Student: The target is a type II toxin-antitoxin system PemK/MazF family toxin from unclassified Candidatus Riflebacteria.

Target sequence: MTRIKRGSVVLVEVVFSSGFGAKLRPALVISTSEYNKNRGEVIVSGITSNTKQLHDGDTVISEWEKAGLKVPSLATAILQTVKKDRIQKCLGQIDELDFARIEKNISAVIGFSIADKK

Starting minibinder: MTLDEFIESFSNEEQKKQLKEQKEQYNPYDEPIEKFIEENKIDEKTKKEIYLLFAEHDDKDRPFQ

A model of the two together, with the target as the first chain:
Amino acid sequence: MTRIKRGSVVLVEVVFSSGFGAKLRPALVISTSEYNKNRGEVIVSGITSNTKQLHDGDTVISEWEKAGLKVPSLATAILQTVKKDRIQKCLGQIDELDFARIEKNISAVIGFSIADKK
Amino acid sequence: MTLDEFIESFSNEEQKKQLKEQKEQYNPYDEPIEKFIEENKIDEKTKKEIYLLFAEHDDKDRPFQ
């Protein structure tokens, strides 16, 4: 399996509402390398192609194609902890400037402050 | 152009049938869509349209909904 790290853009398996079959949905890994290495799950932010309506915590991904996405997309503040076996593929890595904006927008929604570098 | 209009523009009836079936169940990241593109040697312009239209059709809700 391709190495999954903070900033990886991945496809996560999501079961159909019918209960039969599944879809692959893009998501952004936000958990740290230490978290990812030491556990059987990672924490991801959901990615959507619905760019027409921005909600709190959404970030336009400027370099979506280079990140491995197939259409213009948003990173959201909709977070889930997912088991690694639900991650089917790594599409690429998010651009550093996009990630910085995503971090800022998610942190504001969940009430965290971005700490100074130590 | 709508996804329905786009699908109806295909002259190959088997390709049209496959796209209609995928319309209700899959998005551009699902394996059946990728396989359709590869097996039918879909050109780059048409491939981009498939991605945009299927993503728009499928991804109307927020993630994980």
């Amino acid at each position: 399996m391709t190495r999954i790290k903070r900033g990886s853009v991945v496809l996560v398996e999501v079961v159909f509402s019918s209960g039969f079959g599944a879809k692959l949905r893009p998501a952004l890994v936000i958990s740290t390398s230490e978290y990812n290495k030491n556990r059987g799950e990672v924490i991801v932010s959901g990615i959507t192609s619905n760019t027409k309506q921005l909600h709190d915590g959404d970030t336009v991904i400027s370099e979506w194609e280079k990140a491995g996405l197939k259409v213009p997309s948003l990173a959201t503040a909709i977070l889930q902890t997912v088991k690694k076996d639900r991650i089917q593929k790594c599409l690429g890595q998010i651009d550093e400037l996009d990630f910085a904006r995503i971090e800022k927008n998610i942190s504001a929604v969940i009430g965290f402050s971005i700490a100074d570098k130590k | 152009m709508t996804l329905d209009e786009f699908i109806e523009s295909f002259s190959n009836e088997e390709q049209k049938k496959q796209l209609k079936e995928q319309k209700e169940q899959y998005n551009p990241y699902d394996e059946p869509i990728e396989k359709f593109i590869e097996e039918n040697k879909i050109d780059e312009k048409t491939k981009k349209e498939i991605y945009l239209l299927f993503a728009e059709h499928d991804d109307k809700d927020r993630p994980f909904q």

Tutor: Every structure and effect here comes from a computed prediction of the interface, not from measurement.

Student: The binder's Phe64 rests against target Val14, Val44, Gly46 and Gln80. What's the binding outcome of F64Q?

Tutor: A predicted reduction. The variant can't be placed reliably, but a polar amide is probably a poor replacement for a ring on this largely nonpolar patch.

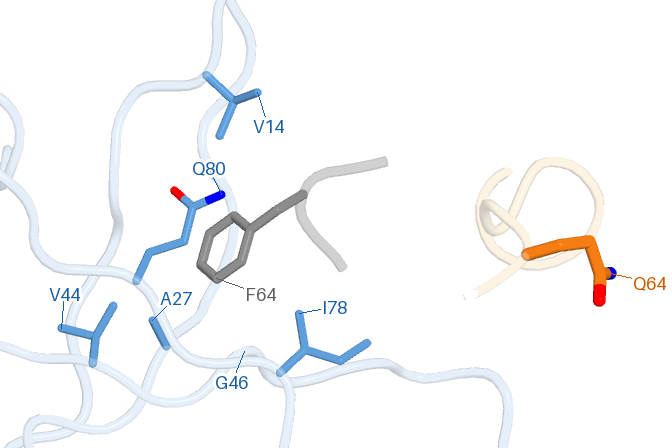
F64Q overlaid on the parent's pose near target Val14, Val44 and Gln80, with the old side chain gray, the new one orange and target residues blue. Only one of the repeated predictions is pictured each time, with dashes for its possible hydrogen bonds; the text counts only contacts that most of the models share.

Student: Binder Arg62 hydrogen-bonds to target His55, lies against Thr76 and Ile78, and forms a salt bridge with the target's Asp58. Would R62K bind weaker than the parent, or stronger?

Tutor: Probably neither; they're predicted roughly equal, so the parent stays. Lysine gives up those contacts and only grazes target Arg25. Keeping the charge, or new packing by binder Pro63 and Phe64, may compensate.

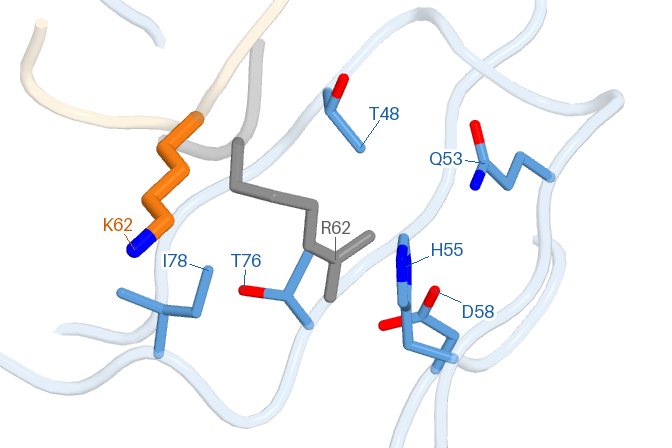
R62K beside target His55, Asp58, Thr76 and Ile78.

Student: In the binder's third helix, Glu31 has no steady partner and Glu34 pairs with target Lys70. E31P/E34D: good idea or bad idea for binding?

Tutor: Good idea; predicted affinity rises, and this becomes the parent. Asp34 keeps the salt bridge, and Pro31 brushes target Leu24. Proline may steady the start of the helix, but neither substitution can be credited alone.

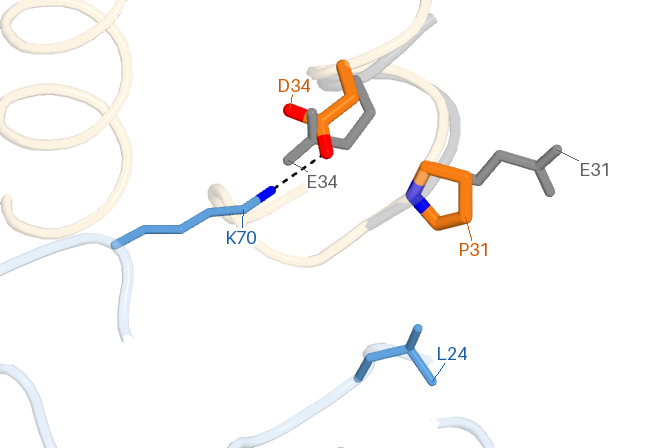
E31P/E34D with target Leu24 and Lys70.

Student: Asp30, in a binder loop, touches target Lys23 and hydrogen-bonds to the backbone of target Leu24. What does D30G do to binding?

Tutor: It reduces predicted binding. Glycine makes no lasting contact, and new contacts elsewhere apparently can't replace the aspartate's hold on that target strand.

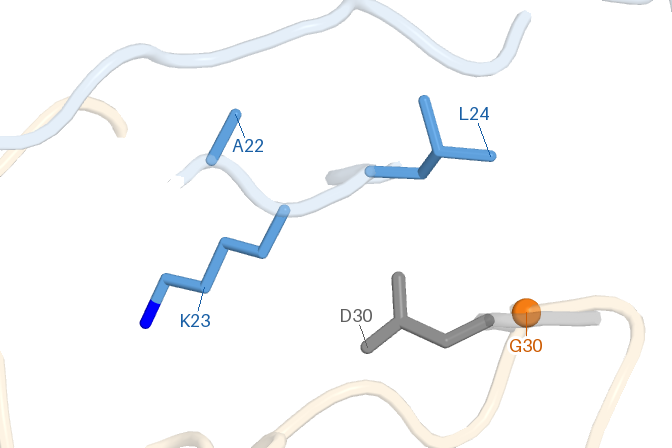
D30G beside target Ala22, Lys23 and Leu24.

Student: Binder Asn27 also hydrogen-bonds to the backbone of target Leu24. Would N27G bind weaker or stronger?

Tutor: Stronger, by the prediction, so it is carried forward. Gly27 has no steady contact, but binder Asp59 gains a salt bridge to target Arg25 and a hydrogen bond to the backbone of Ser49. Glycine's backbone freedom may let the binder settle better.

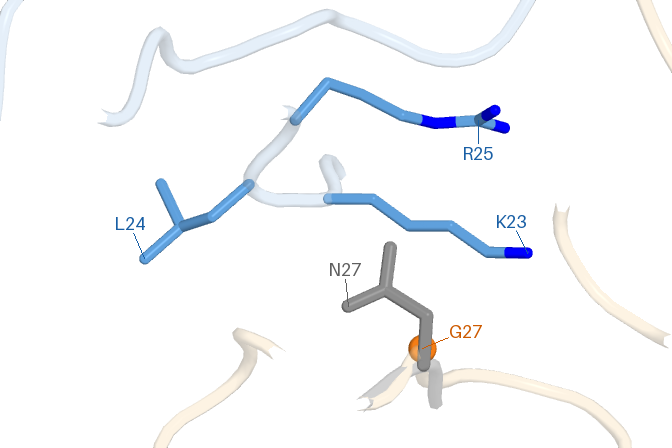
N27G near target Lys23, Leu24 and Arg25.

Student: Next door, the backbone of Pro28 hydrogen-bonds to target Lys70. Is P28V a good idea or a bad one?

Tutor: A good one; modelled affinity rises sharply, making this the parent. Val28 keeps that bond, and binder Tyr29 now also packs against target Leu24. The contacts hardly explain so large a gain, though removing proline's constraint may help the loop fit.

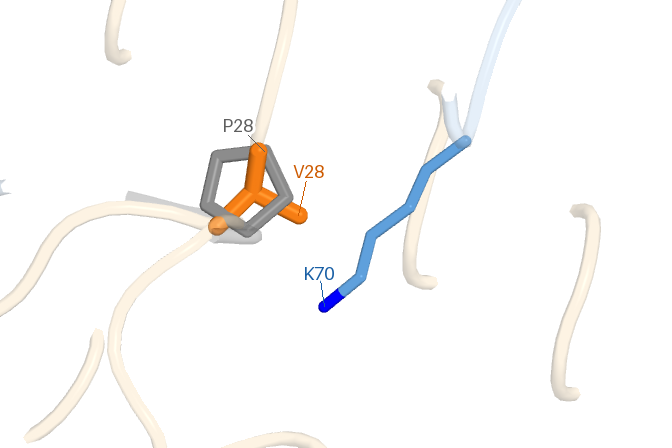
P28V beside target Lys70.

Student: Asp59, in the binder's fourth helix, pairs with target Arg25, touches Thr48 and hydrogen-bonds to Ser49. What's the outcome of D59Y?

Tutor: A reduction in predicted binding. Tyrosine merely leans on Ser49, without the salt bridge or hydrogen bonds. A bulky neutral ring seems ill suited to this polar spot.

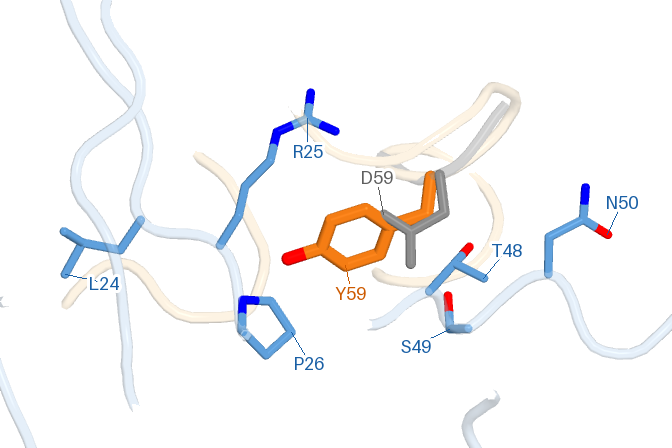
D59Y among target Arg25, Thr48, Ser49 and Asn50.

Student: In the altered loop, binder Asp30 still bonds to the backbone of target Leu24. Would D30G bind weaker or stronger than this parent?

Tutor: Weaker is the prediction. That bond disappears again, and a new one from the backbone of binder Lys23 to the target's Lys23 doesn't seem to make up for it.

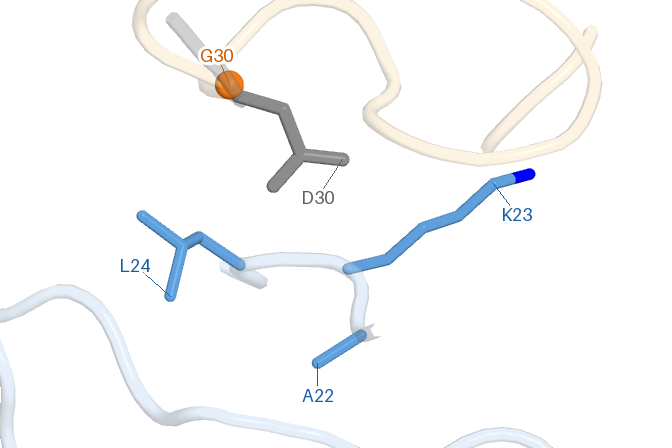
D30G with target Ala22, Lys23 and Leu24.

Student: Binder Gly27 skims target Lys23, while binder Ala55 touches target Val71 and bonds through its backbone to Ser49. G27D/A55D: good idea or bad?

Tutor: Bad idea; predicted binding drops steeply. Asp27 forms salt bridges with target Lys23 and Arg25, and Asp55 bonds to Ser49 while still touching Val71. However, binder Asp59 loses its links to Arg25 and the Ser49 backbone, and Tyr29 leaves target Leu24. The new carboxylates may compete for Asp59's partners, though their effects can't be separated.

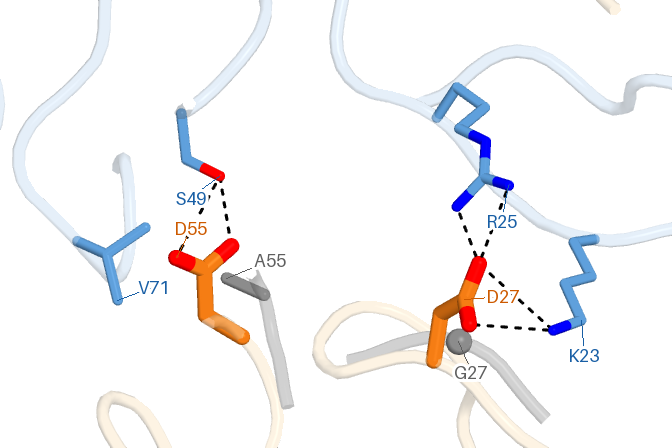
G27D/A55D with target Lys23, Arg25, Ser49 and Val71.

Student: Lys35, in the binder's third helix, has no regular contact with the target. What's the binding outcome of K35R?

Tutor: No meaningful shift is predicted, and the parent stays. Arginine finds no partner either, so this looks like an exchange of like charges outside the interface.

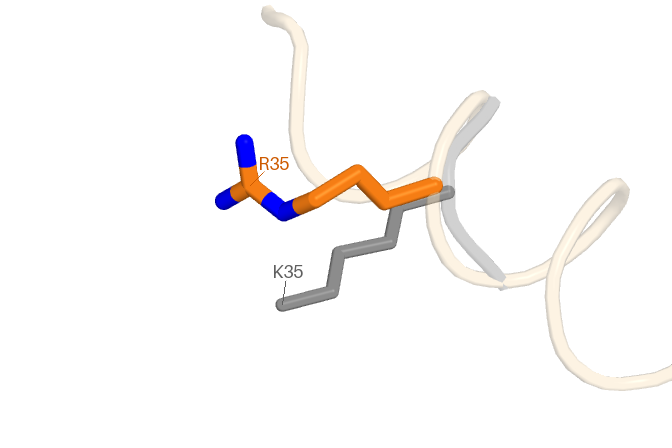
K35R, with no target residue close enough to draw.

Student: Would G27N, which restores asparagine where the binder's glycine just grazes target Lys23, bind weaker or stronger?

Tutor: Much weaker, according to the prediction. Asn27 packs against that lysine and regains its bond to the backbone of target Leu24, but binder Tyr29 loses its packing on Leu24. The Asp27 variant loses it too, suggesting that these side chains keep the loop from its best fit.

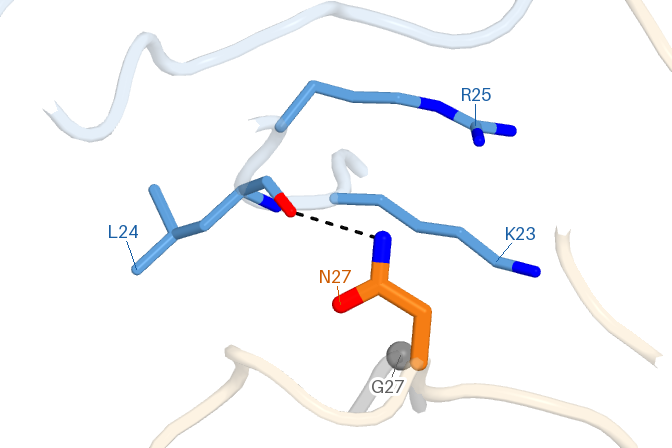
G27N near target Lys23, Leu24 and Arg25.

Student: Binder Asp59 engages target Arg25, Thr48 and Ser49. Is D59E a good or bad idea for binding?

Tutor: Bad idea; computed binding drops. Glutamate makes only glancing contact with target Ser49 and Asn50. Since the charge is unchanged, and tyrosine also falls short, the site probably needs aspartate's short reach.

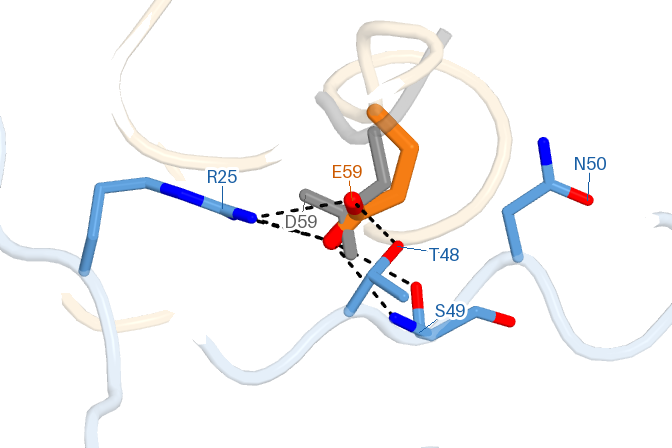
D59E among target Arg25, Thr48, Ser49 and Asn50.

Student: Binder Arg62 still contacts the target's His55, Asp58, Thr76 and Ile78. What comes of R62Q?

Tutor: A predicted reduction in binding. Glutamine holds none of them, and binder Pro63 slips off target Thr48 and Thr76. Lysine is tolerated, albeit in an earlier parent, so positive charge may matter more than arginine's particular contacts.

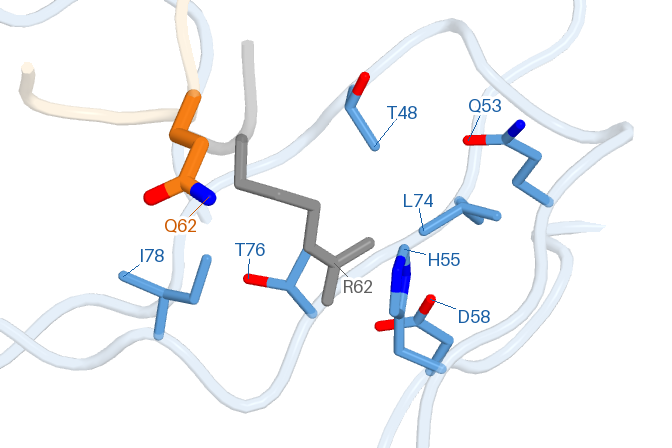
R62Q beside target His55, Asp58, Thr76 and Ile78.

Student: Glu56, in the binder's fourth helix, only brushes target Ser49. Would E56G bind weaker or stronger?

Tutor: Probably neither; predicted binding is about equal, so Glu56 stays. Glycine brushes Ser49 too, which suggests that the side chain adds little in this parent.

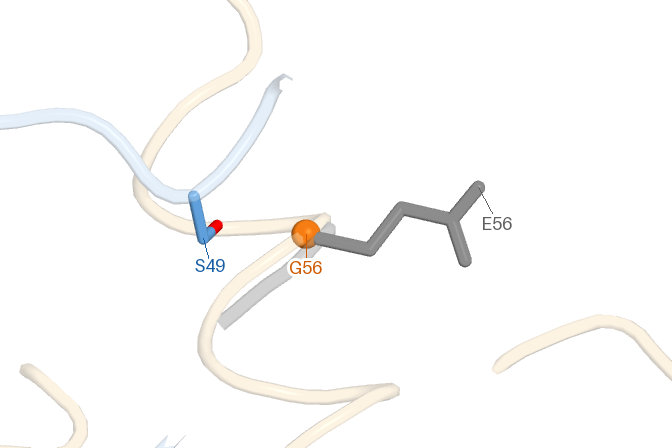
E56G beside target Ser49.

Student: Binder Leu52 sits on target Val71, and binder Phe64 on target Val14, Val44, Gly46, Ile78 and Gln80. L52E/F64H: good idea or bad?

Tutor: Bad idea; expected binding falls. Glu52 scarcely reaches Val71, His64 has no stable contact, and binder Arg62 lets go of target His55 and Asp58. Both substitutions put polar groups where nonpolar ones pack, so either or both could be responsible.

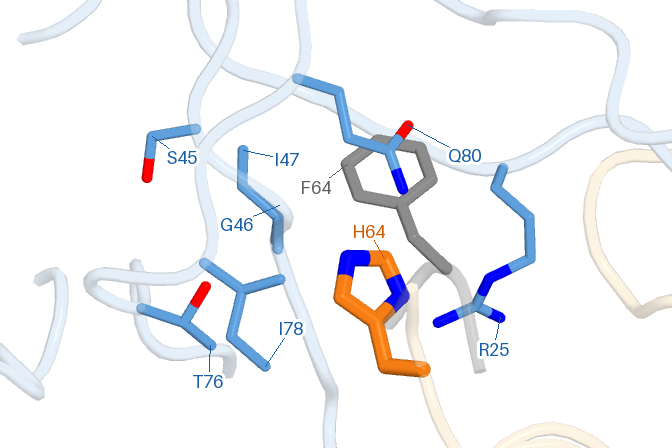
F64H near target Gly46, Thr76, Ile78 and Gln80.

Student: Binder Tyr29 nestles among target Leu11, Leu24, Pro26, Leu69, Lys70 and Leu91, bonding to the Lys70 backbone, while binder Arg62 holds the patch around target His55 and Asp58. What's the outcome of Y29R/R62Q?

Tutor: A large predicted reduction in binding, with no trustworthy pose to read contacts from. R62Q alone costs less, so putting a charge into the tyrosine's leucine-rich pocket probably adds to the damage.

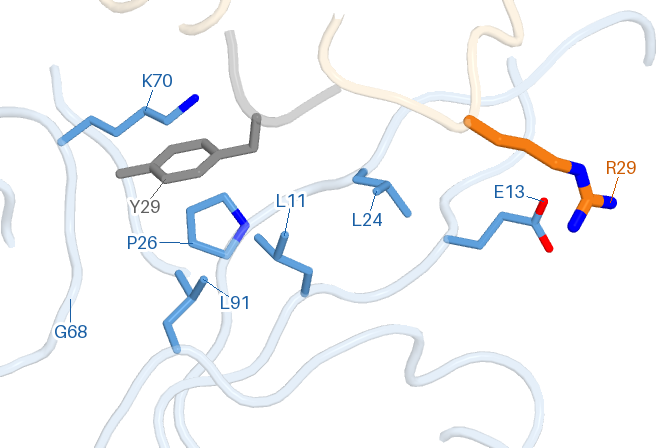
Y29R overlaid on the parent's pose near target Leu11, Leu24, Pro26, Lys70 and Leu91.

Student: Which design comes out best overall?

Tutor: The one carrying N27G/P28V/E31P/E34D. It is predicted to bind far better than the start, with a confidently modelled interface.

Its sequence: MTLDEFIESFSNEEQKKQLKEQKEQYGVYDPPIDKFIEENKIDEKTKKEIYLLFAEHDDKDRPFQ

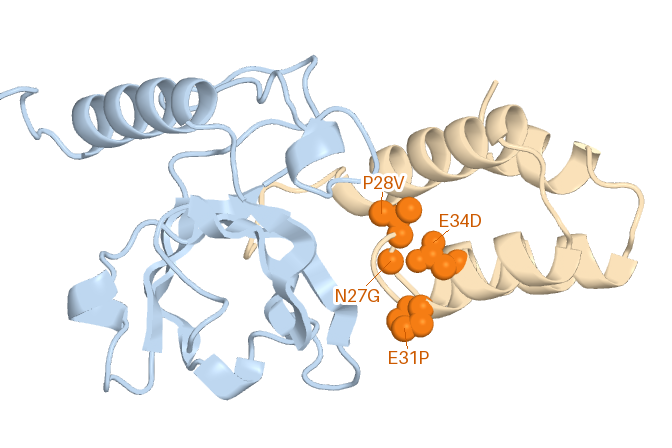
The whole final complex, with the target pale blue, the binder pale orange and side chains that differ from the start as orange spheres.

Student: So what does this target want from a binder?

Tutor: The predictions favor two aromatic anchors: Tyr29 in the target's leucine-rich pocket, and Phe64 on the patch around target Val14 and Val44. Binder Leu52 and Ala55 add nonpolar cover over target Val71. Among polar contacts, they favor Asp30 at the backbone of target Leu24, a short carboxylate at binder position 59 for target Arg25 and Ser49, and a positive side chain at 62. Binder Asp34 and Tyr51 also meet target Lys70, though neither is tested alone.

The loop leading into Tyr29 does best with Gly27 and Val28, while binder positions 35 and 56 tolerate the substitutions tried. The predictions argue against polar replacements for the anchors, larger residues at 59, glycine at 30, and extra contacts at 27 that come at the expense of Tyr29's packing.